# Editing a nanobody against an Alcanivoracaceae gamma-glutamylcyclotransferase family protein

The target was a gamma-glutamylcyclotransferase family protein from Alcanivoracaceae, possibly a single domain of it: MAFHRVFVYGTLLAGEANHHWLRGAPCLGAWRTPACYRLFSLGAYPVLVPGGRYAVEGEMYRVDEAGLALLDRLEDYPVDYLRRQLRTPFGPAWVYYQKQPPQGGRLLPHGNWRRVRARPTVGEPQ

The starting binder was a nanobody (VHH): EVQLVESGGGLVQPGGSLRLSCAASGGTSSAKFNGWFRQAPGKEREFVAAIDEDNGGTAYADSVKGRFTISADNSKNTAYLQMNSLKPEDTAVYYCAKVYNIHDLDWGQGTLVTVSS

The site combined helical target residues, including His20, Trp21, Leu70, Arg73 and Leu74, with loop residues such as Asn18, Tyr45 and Asp76. The binder's framework Phe37 and Phe47 covered His20 and Trp21, its CDR1 and CDR2 surrounded Arg73, and its CDR3 reached Asn18, Leu74 and Tyr45. Numbering runs sequentially along each chain and follows no antibody scheme.

All structures and binding outcomes here were computed, and none was measured. Each variant was built on, and compared with, the best design so far, called the template.

## F33S, A59P and I102T

The variant combining F33S in CDR1, A59P in CDR2 and I102T in CDR3 scored far below the starting design. It could not be placed reliably on the target. Binder Phe33 had rested against target Leu70 and Arg73, and Ile102 against Leu12, Trp21 and Leu74, among others. Swapping both for small polar residues may have removed too much hydrophobic surface, though the proline could also have contributed.

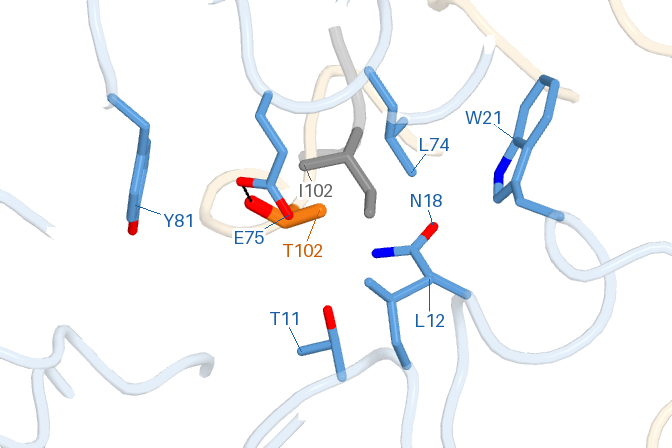
I102T is shown near target Asn18, Trp21 and Leu74, with the old side chain gray, the new one orange and target residues blue. Dashes in these pictures mark polar contacts in a single prediction; the description keeps to bonds found in a majority of the models.

## D52F and A59V

D52F and A59V, both in CDR2, made a much better predicted binder. Asp52 had formed a salt bridge with target Arg73, whereas Phe52 lay against Ala69, Leu70 and Arg73. Ala59 had only grazed target Arg23, but Val59 met both Arg23 and Ala66. Covering this largely nonpolar helical surface apparently outweighed the lost charge pair. Both edits entered the template.

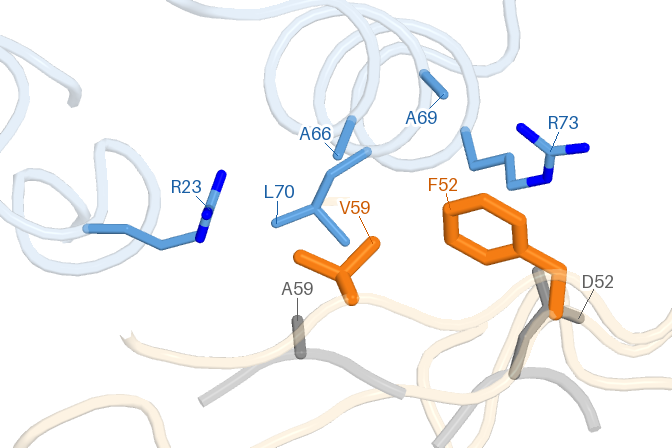
D52F and A59V are shown with target Arg23, Ala66, Ala69, Leu70 and Arg73.

## N55D, N101R and I102Y

With N55D in CDR2 and N101R and I102Y in CDR3, the variant outperformed the template in silico. Both asparagines had been marginal to the interface. In a shifted pose, Asp55 formed a salt bridge with target Arg73, and Arg101 formed one with Asp80. Tyr102 lay against target Tyr45, leaving the hydrophobic patch that Ile102 had occupied. Charge complementarity plausibly helped, and all three edits were carried forward.

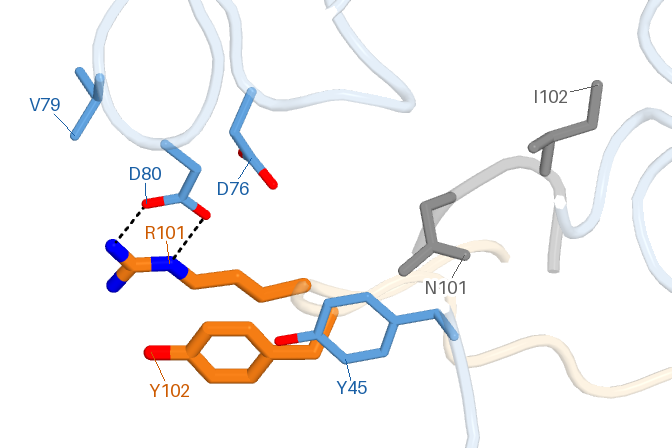
I102Y and N101R are shown near target Tyr45 and Asp80, with the old binder laid onto the new pose.

## Y102I

Reverting Y102I alone was computed to be unfavorable. The pose shifted, and Ile102 gave up target Tyr45 to regain Leu12, Asn18, Trp21 and Leu74, including a backbone hydrogen bond with Leu74. Meanwhile, binder Lys32 lost its hydrogen bonds to the backbone of Arg73 and Leu74. The template kept its tyrosine, whose advantage may have lain in the overall pose, since isoleucine itself touched more of the target.

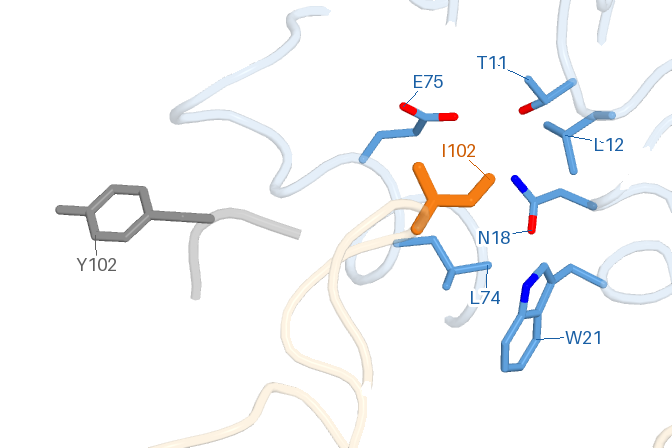
Y102I is shown near target Leu12, Asn18, Trp21 and Leu74, with the old binder laid onto the new pose.

## F33R, R101K and Y102A

F33R, R101K and Y102A together left the variant far less likely to bind, by the model. Phe33 had contacted target Trp21, Leu70, Arg73 and Leu74. In a shifted pose, Arg33 retained only Trp21 and hydrogen-bonded to the Gln126 backbone. Lys101 touched Asp76 but lacked the Asp80 salt bridge, and Ala102 left Tyr45 for Glu75, Asp80 and Tyr81. A charge probably suited the greasy patch poorly, but its cost could not be separated from the other edits.

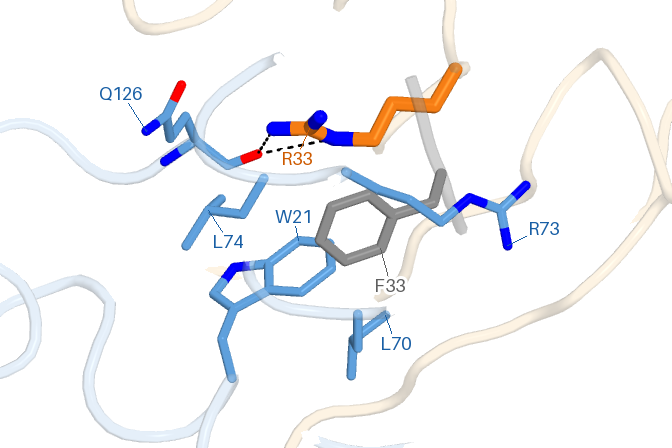
F33R is shown with target Trp21, Leu70, Arg73, Leu74 and Gln126.

## F33L

The single CDR1 edit F33L scored above the template and was retained. Leu33 kept target Trp21 and Leu70 while releasing Arg73 and Leu74. Elsewhere, binder Phe47 gained Leu70, Phe52 gained Ala69 and Tyr95 gained Pro125, although Lys32 lost its hydrogen bonds to the target backbone. A smaller hydrophobic side chain may have let the surrounding residues settle more closely.

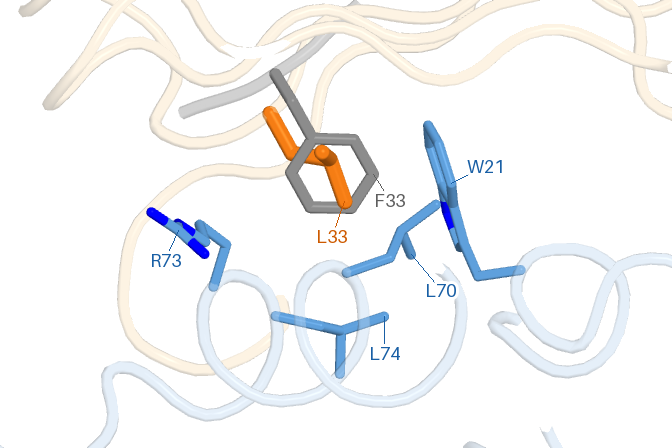
F33L is shown with target Trp21, Leu70, Arg73 and Leu74.

## A50P and Y102R

Pairing A50P in CDR2 with Y102R gave a much poorer predicted binder, for which no dependable pose emerged. Ala50 had only brushed target Trp21 and Leu70, and Tyr102 had rested on Tyr45. Proline could have distorted its strand, and arginine replaced an aromatic partner with a charge, but neither explanation could be checked against contacts.

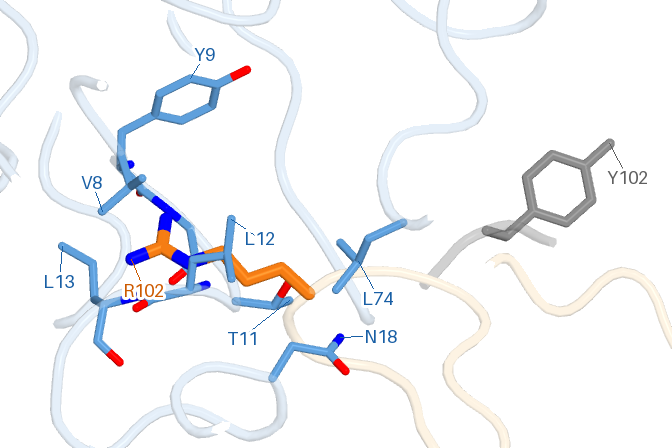
Y102R is shown near target Thr11, Leu12, Asn18 and Leu74, with the variant laid onto the earlier design's pose.

## D55N, Y102I and H103R

The combination of D55N, Y102I and H103R underperformed by a wide margin in silico. The pose moved, Asn55 lost the salt bridge to target Arg73, and Ile102 returned to the patch around Trp21 and Leu74. His103 had been well connected, lying against target Tyr45, Leu74 and Tyr81 and hydrogen-bonding to Glu75 and, through its own backbone, to Asn18. Arg103 preserved only the Tyr45 contact. The template was unchanged.

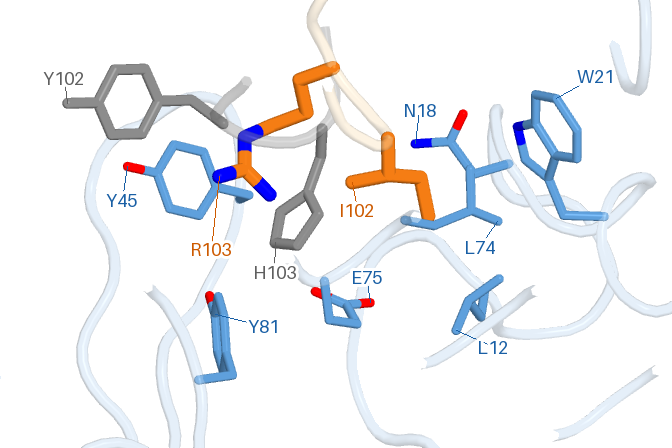
H103R and Y102I are shown with target Asn18, Trp21, Tyr45, Leu74 and Glu75.

## T58S, R101N and H103N

T58S in CDR2, together with R101N and H103N, was computed to be strongly unfavorable. Position 58 was peripheral with either residue. In the altered pose, Asn101 lost the salt bridge to target Asp80 and scarcely reached Leu74, while Asn103 reduced the histidine's network to a glancing contact with Asn18. The short, neutral amides probably could not replace the arginine's reach and charge or the histidine's ring.

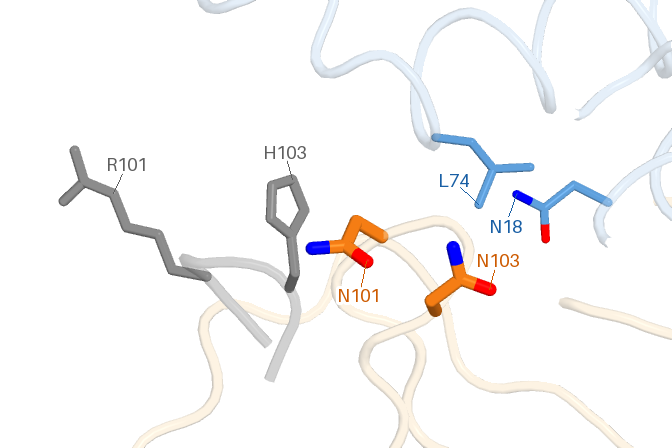
H103N and R101N are shown near target Asn18 and Leu74, with the old binder laid onto the new pose.

## V59A, Y102I and H103R

A variant carrying V59A, Y102I and H103R scored far below the template. Its placement was too uncertain for new contacts to be read. The edits removed the valine that met target Arg23 and Ala66, along with both rings that met Tyr45, so separate parts of the interface may have been weakened at once.

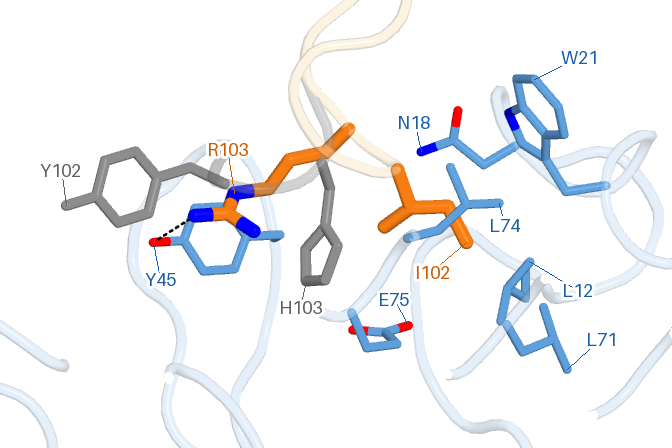
H103R and Y102I are shown with target Asn18, Trp21, Tyr45, Leu74 and Glu75.

## F52Y and L105K

By the model, F52Y with the CDR3 edit L105K made binding much less likely. Tyr52 kept target Leu70 and Arg73 and hydrogen-bonded to the Leu70 backbone, but lost Ala69. Leu105 had covered target Ala17 and Asn18, whereas Lys105 lay against Trp21. The pose shifted, and binder Arg45 lost its packing against His20 and Pro125. Added polarity at either hydrophobic position could have been responsible.

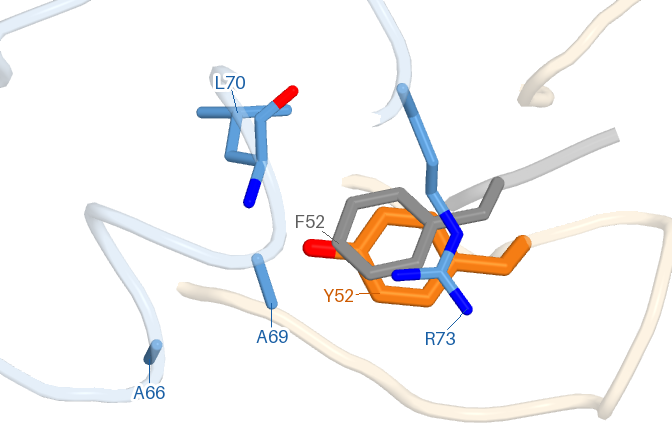
F52Y is shown with target Ala66, Ala69, Leu70 and Arg73.

## Y102R

On its own, Y102R produced a far poorer predicted binder. Arg102 left target Tyr45 and formed a salt bridge with Glu75 and a hydrogen bond with Tyr81. Those looked attractive, but neighboring His103 lost its hydrogen bonds to Glu75 and Asn18 and its contact with Leu74. The arginine seemed to have won Glu75 at the histidine's expense.

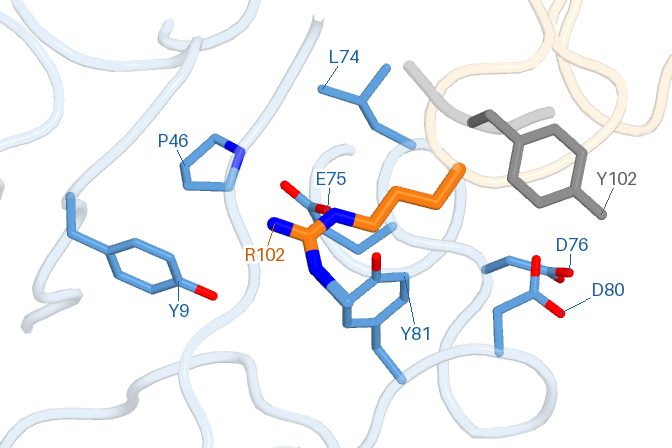
Y102R is shown with target Leu74, Glu75, Asp80 and Tyr81.

## F52L and D55W

F52L and D55W, both in CDR2, greatly underperformed the template in silico. Leu52 still touched target Ala69 and Arg73 but no longer Leu70. Trp55 surrendered the Arg73 salt bridge and found no lasting partner, so its bulk added no steady packing. Farther away, binder Arg101 also lost its salt bridge to Asp80.

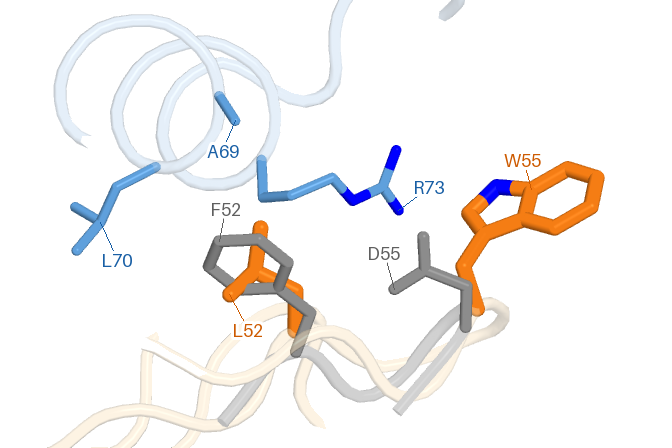
F52L and D55W are shown with target Ala69, Leu70 and Arg73.

## L33F, F52A and R101V

Together, L33F, F52A and R101V were computed to be highly unfavorable, and the complex could not be modelled with confidence. Alanine removed the ring that had covered target Ala69, Leu70 and Arg73, valine could not pair with Asp80, and phenylalanine undid the earlier favorable edit beside Trp21. Their separate costs remained unknown.

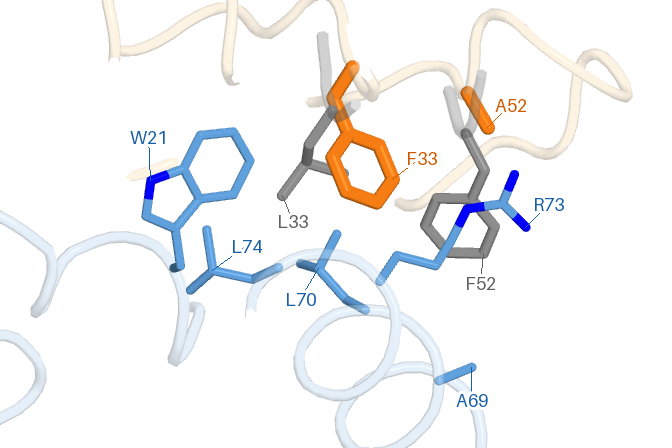
L33F and F52A are shown with target Trp21, Ala69, Leu70 and Arg73.

## Y102I with Leu33 present

Y102I, now made on the Leu33 template, again scored below its parent. Isoleucine once more exchanged target Tyr45 for Leu12, Asn18, Trp21 and Leu74. Elsewhere, binder Leu33 lost Leu70, Arg45 lost its packing against His20, and Tyr95 lost Pro125. As before, richer local contacts appeared to come at a cost to the rest of the interface.

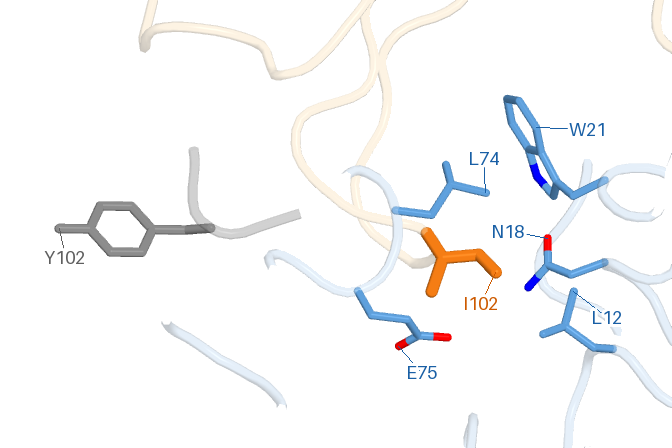
Y102I is shown near target Leu12, Asn18, Trp21 and Leu74, with the old binder laid onto the new pose.

## A50F, V59I and Y102K

A50F, V59I and Y102K yielded a much poorer predicted binder. Phe50 turned a faint contact with target Trp21 into firm packing, and Ile59 kept the valine's partners. Lys102 left Tyr45 for Asn18, Leu74 and a salt bridge with Glu75. However, the pose shifted, and binder Arg45 and Phe47 lost packing contacts. Displacement of the framework may have offset the local gains.

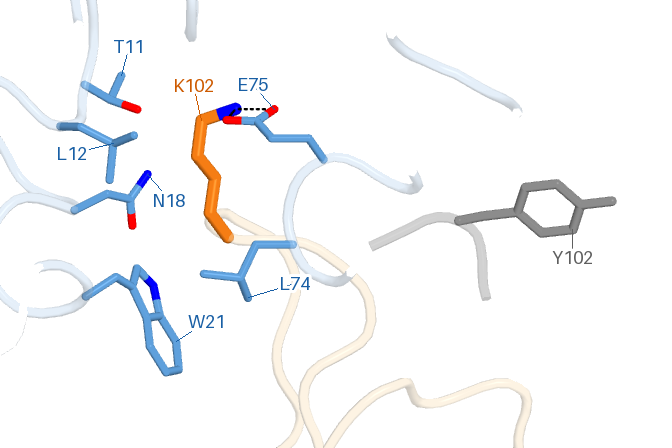
Y102K is shown near target Asn18, Trp21, Leu74 and Glu75, with the old binder laid onto the new pose.

## L33M, R101I and H103K

With L33M, R101I and H103K, the variant was far less likely to bind, by the model. Met33 kept target Trp21 but traded Leu70 for Leu74, and Ile101 lost Asp80 without gaining a steady contact. Lys103 lost Leu74, yet kept Asn18, Tyr45 and Tyr81 and formed salt bridges with Glu75 and Asp80. The contacts did not readily explain so large a drop.

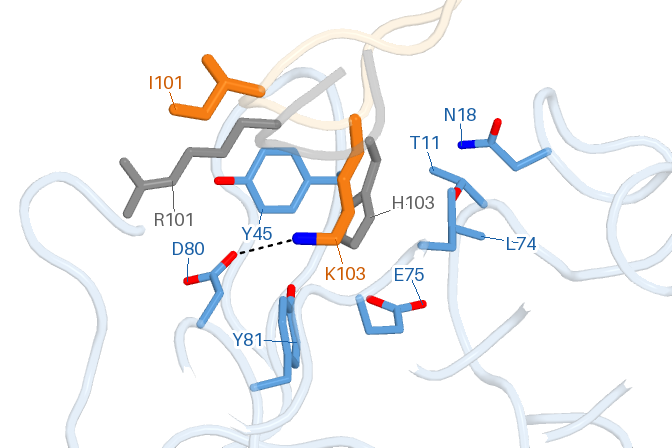
H103K and R101I are shown with target Asn18, Tyr45, Glu75, Asp80 and Tyr81.

## What the target wants from a binder

The best design carried F33L, D52F, N55D, A59V, N101R and I102Y. It had a confidently modelled interface and was a far better predicted binder than the start: EVQLVESGGGLVQPGGSLRLSCAASGGTSSAKLNGWFRQAPGKEREFVAAIFEDDGGTVYADSVKGRFTISADNSKNTAYLQMNSLKPEDTAVYYCAKVYRYHDLDWGQGTLVTVSS

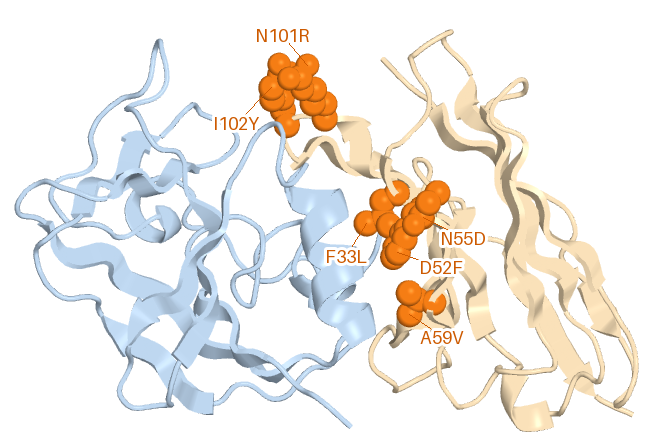
The final complex is shown with the target pale blue, the binder pale orange and side chains that differ from the start as orange spheres.

The predictions favored hydrophobic cover for the target's helices, with binder Leu33 against Trp21 and Leu70, Phe52 across Ala69, Leu70 and Arg73, and Val59 against Arg23 and Ala66. Binder Phe37, Arg45, Phe47 and Val99 supported this surface but were never edited. Around it, the favored design matched charges: binder Asp54 and Asp55 with target Arg73, Lys32 with Asp76, and Arg101 with Asp80. In CDR3 it offered rings, with Tyr102 against target Tyr45 and His103 linking Asn18, Tyr45, Leu74, Glu75 and Tyr81.

Single edits gave the clearest guidance, favoring leucine over phenylalanine at 33 and tyrosine over isoleucine or arginine at 102. Combined edits argued more tentatively against polar residues at 33, replacing Phe52 or His103, and dropping the charges at 55 and 101. Above all, the predictions discouraged chasing an extra salt bridge or hydrophobic contact when it displaced contacts the binder already had.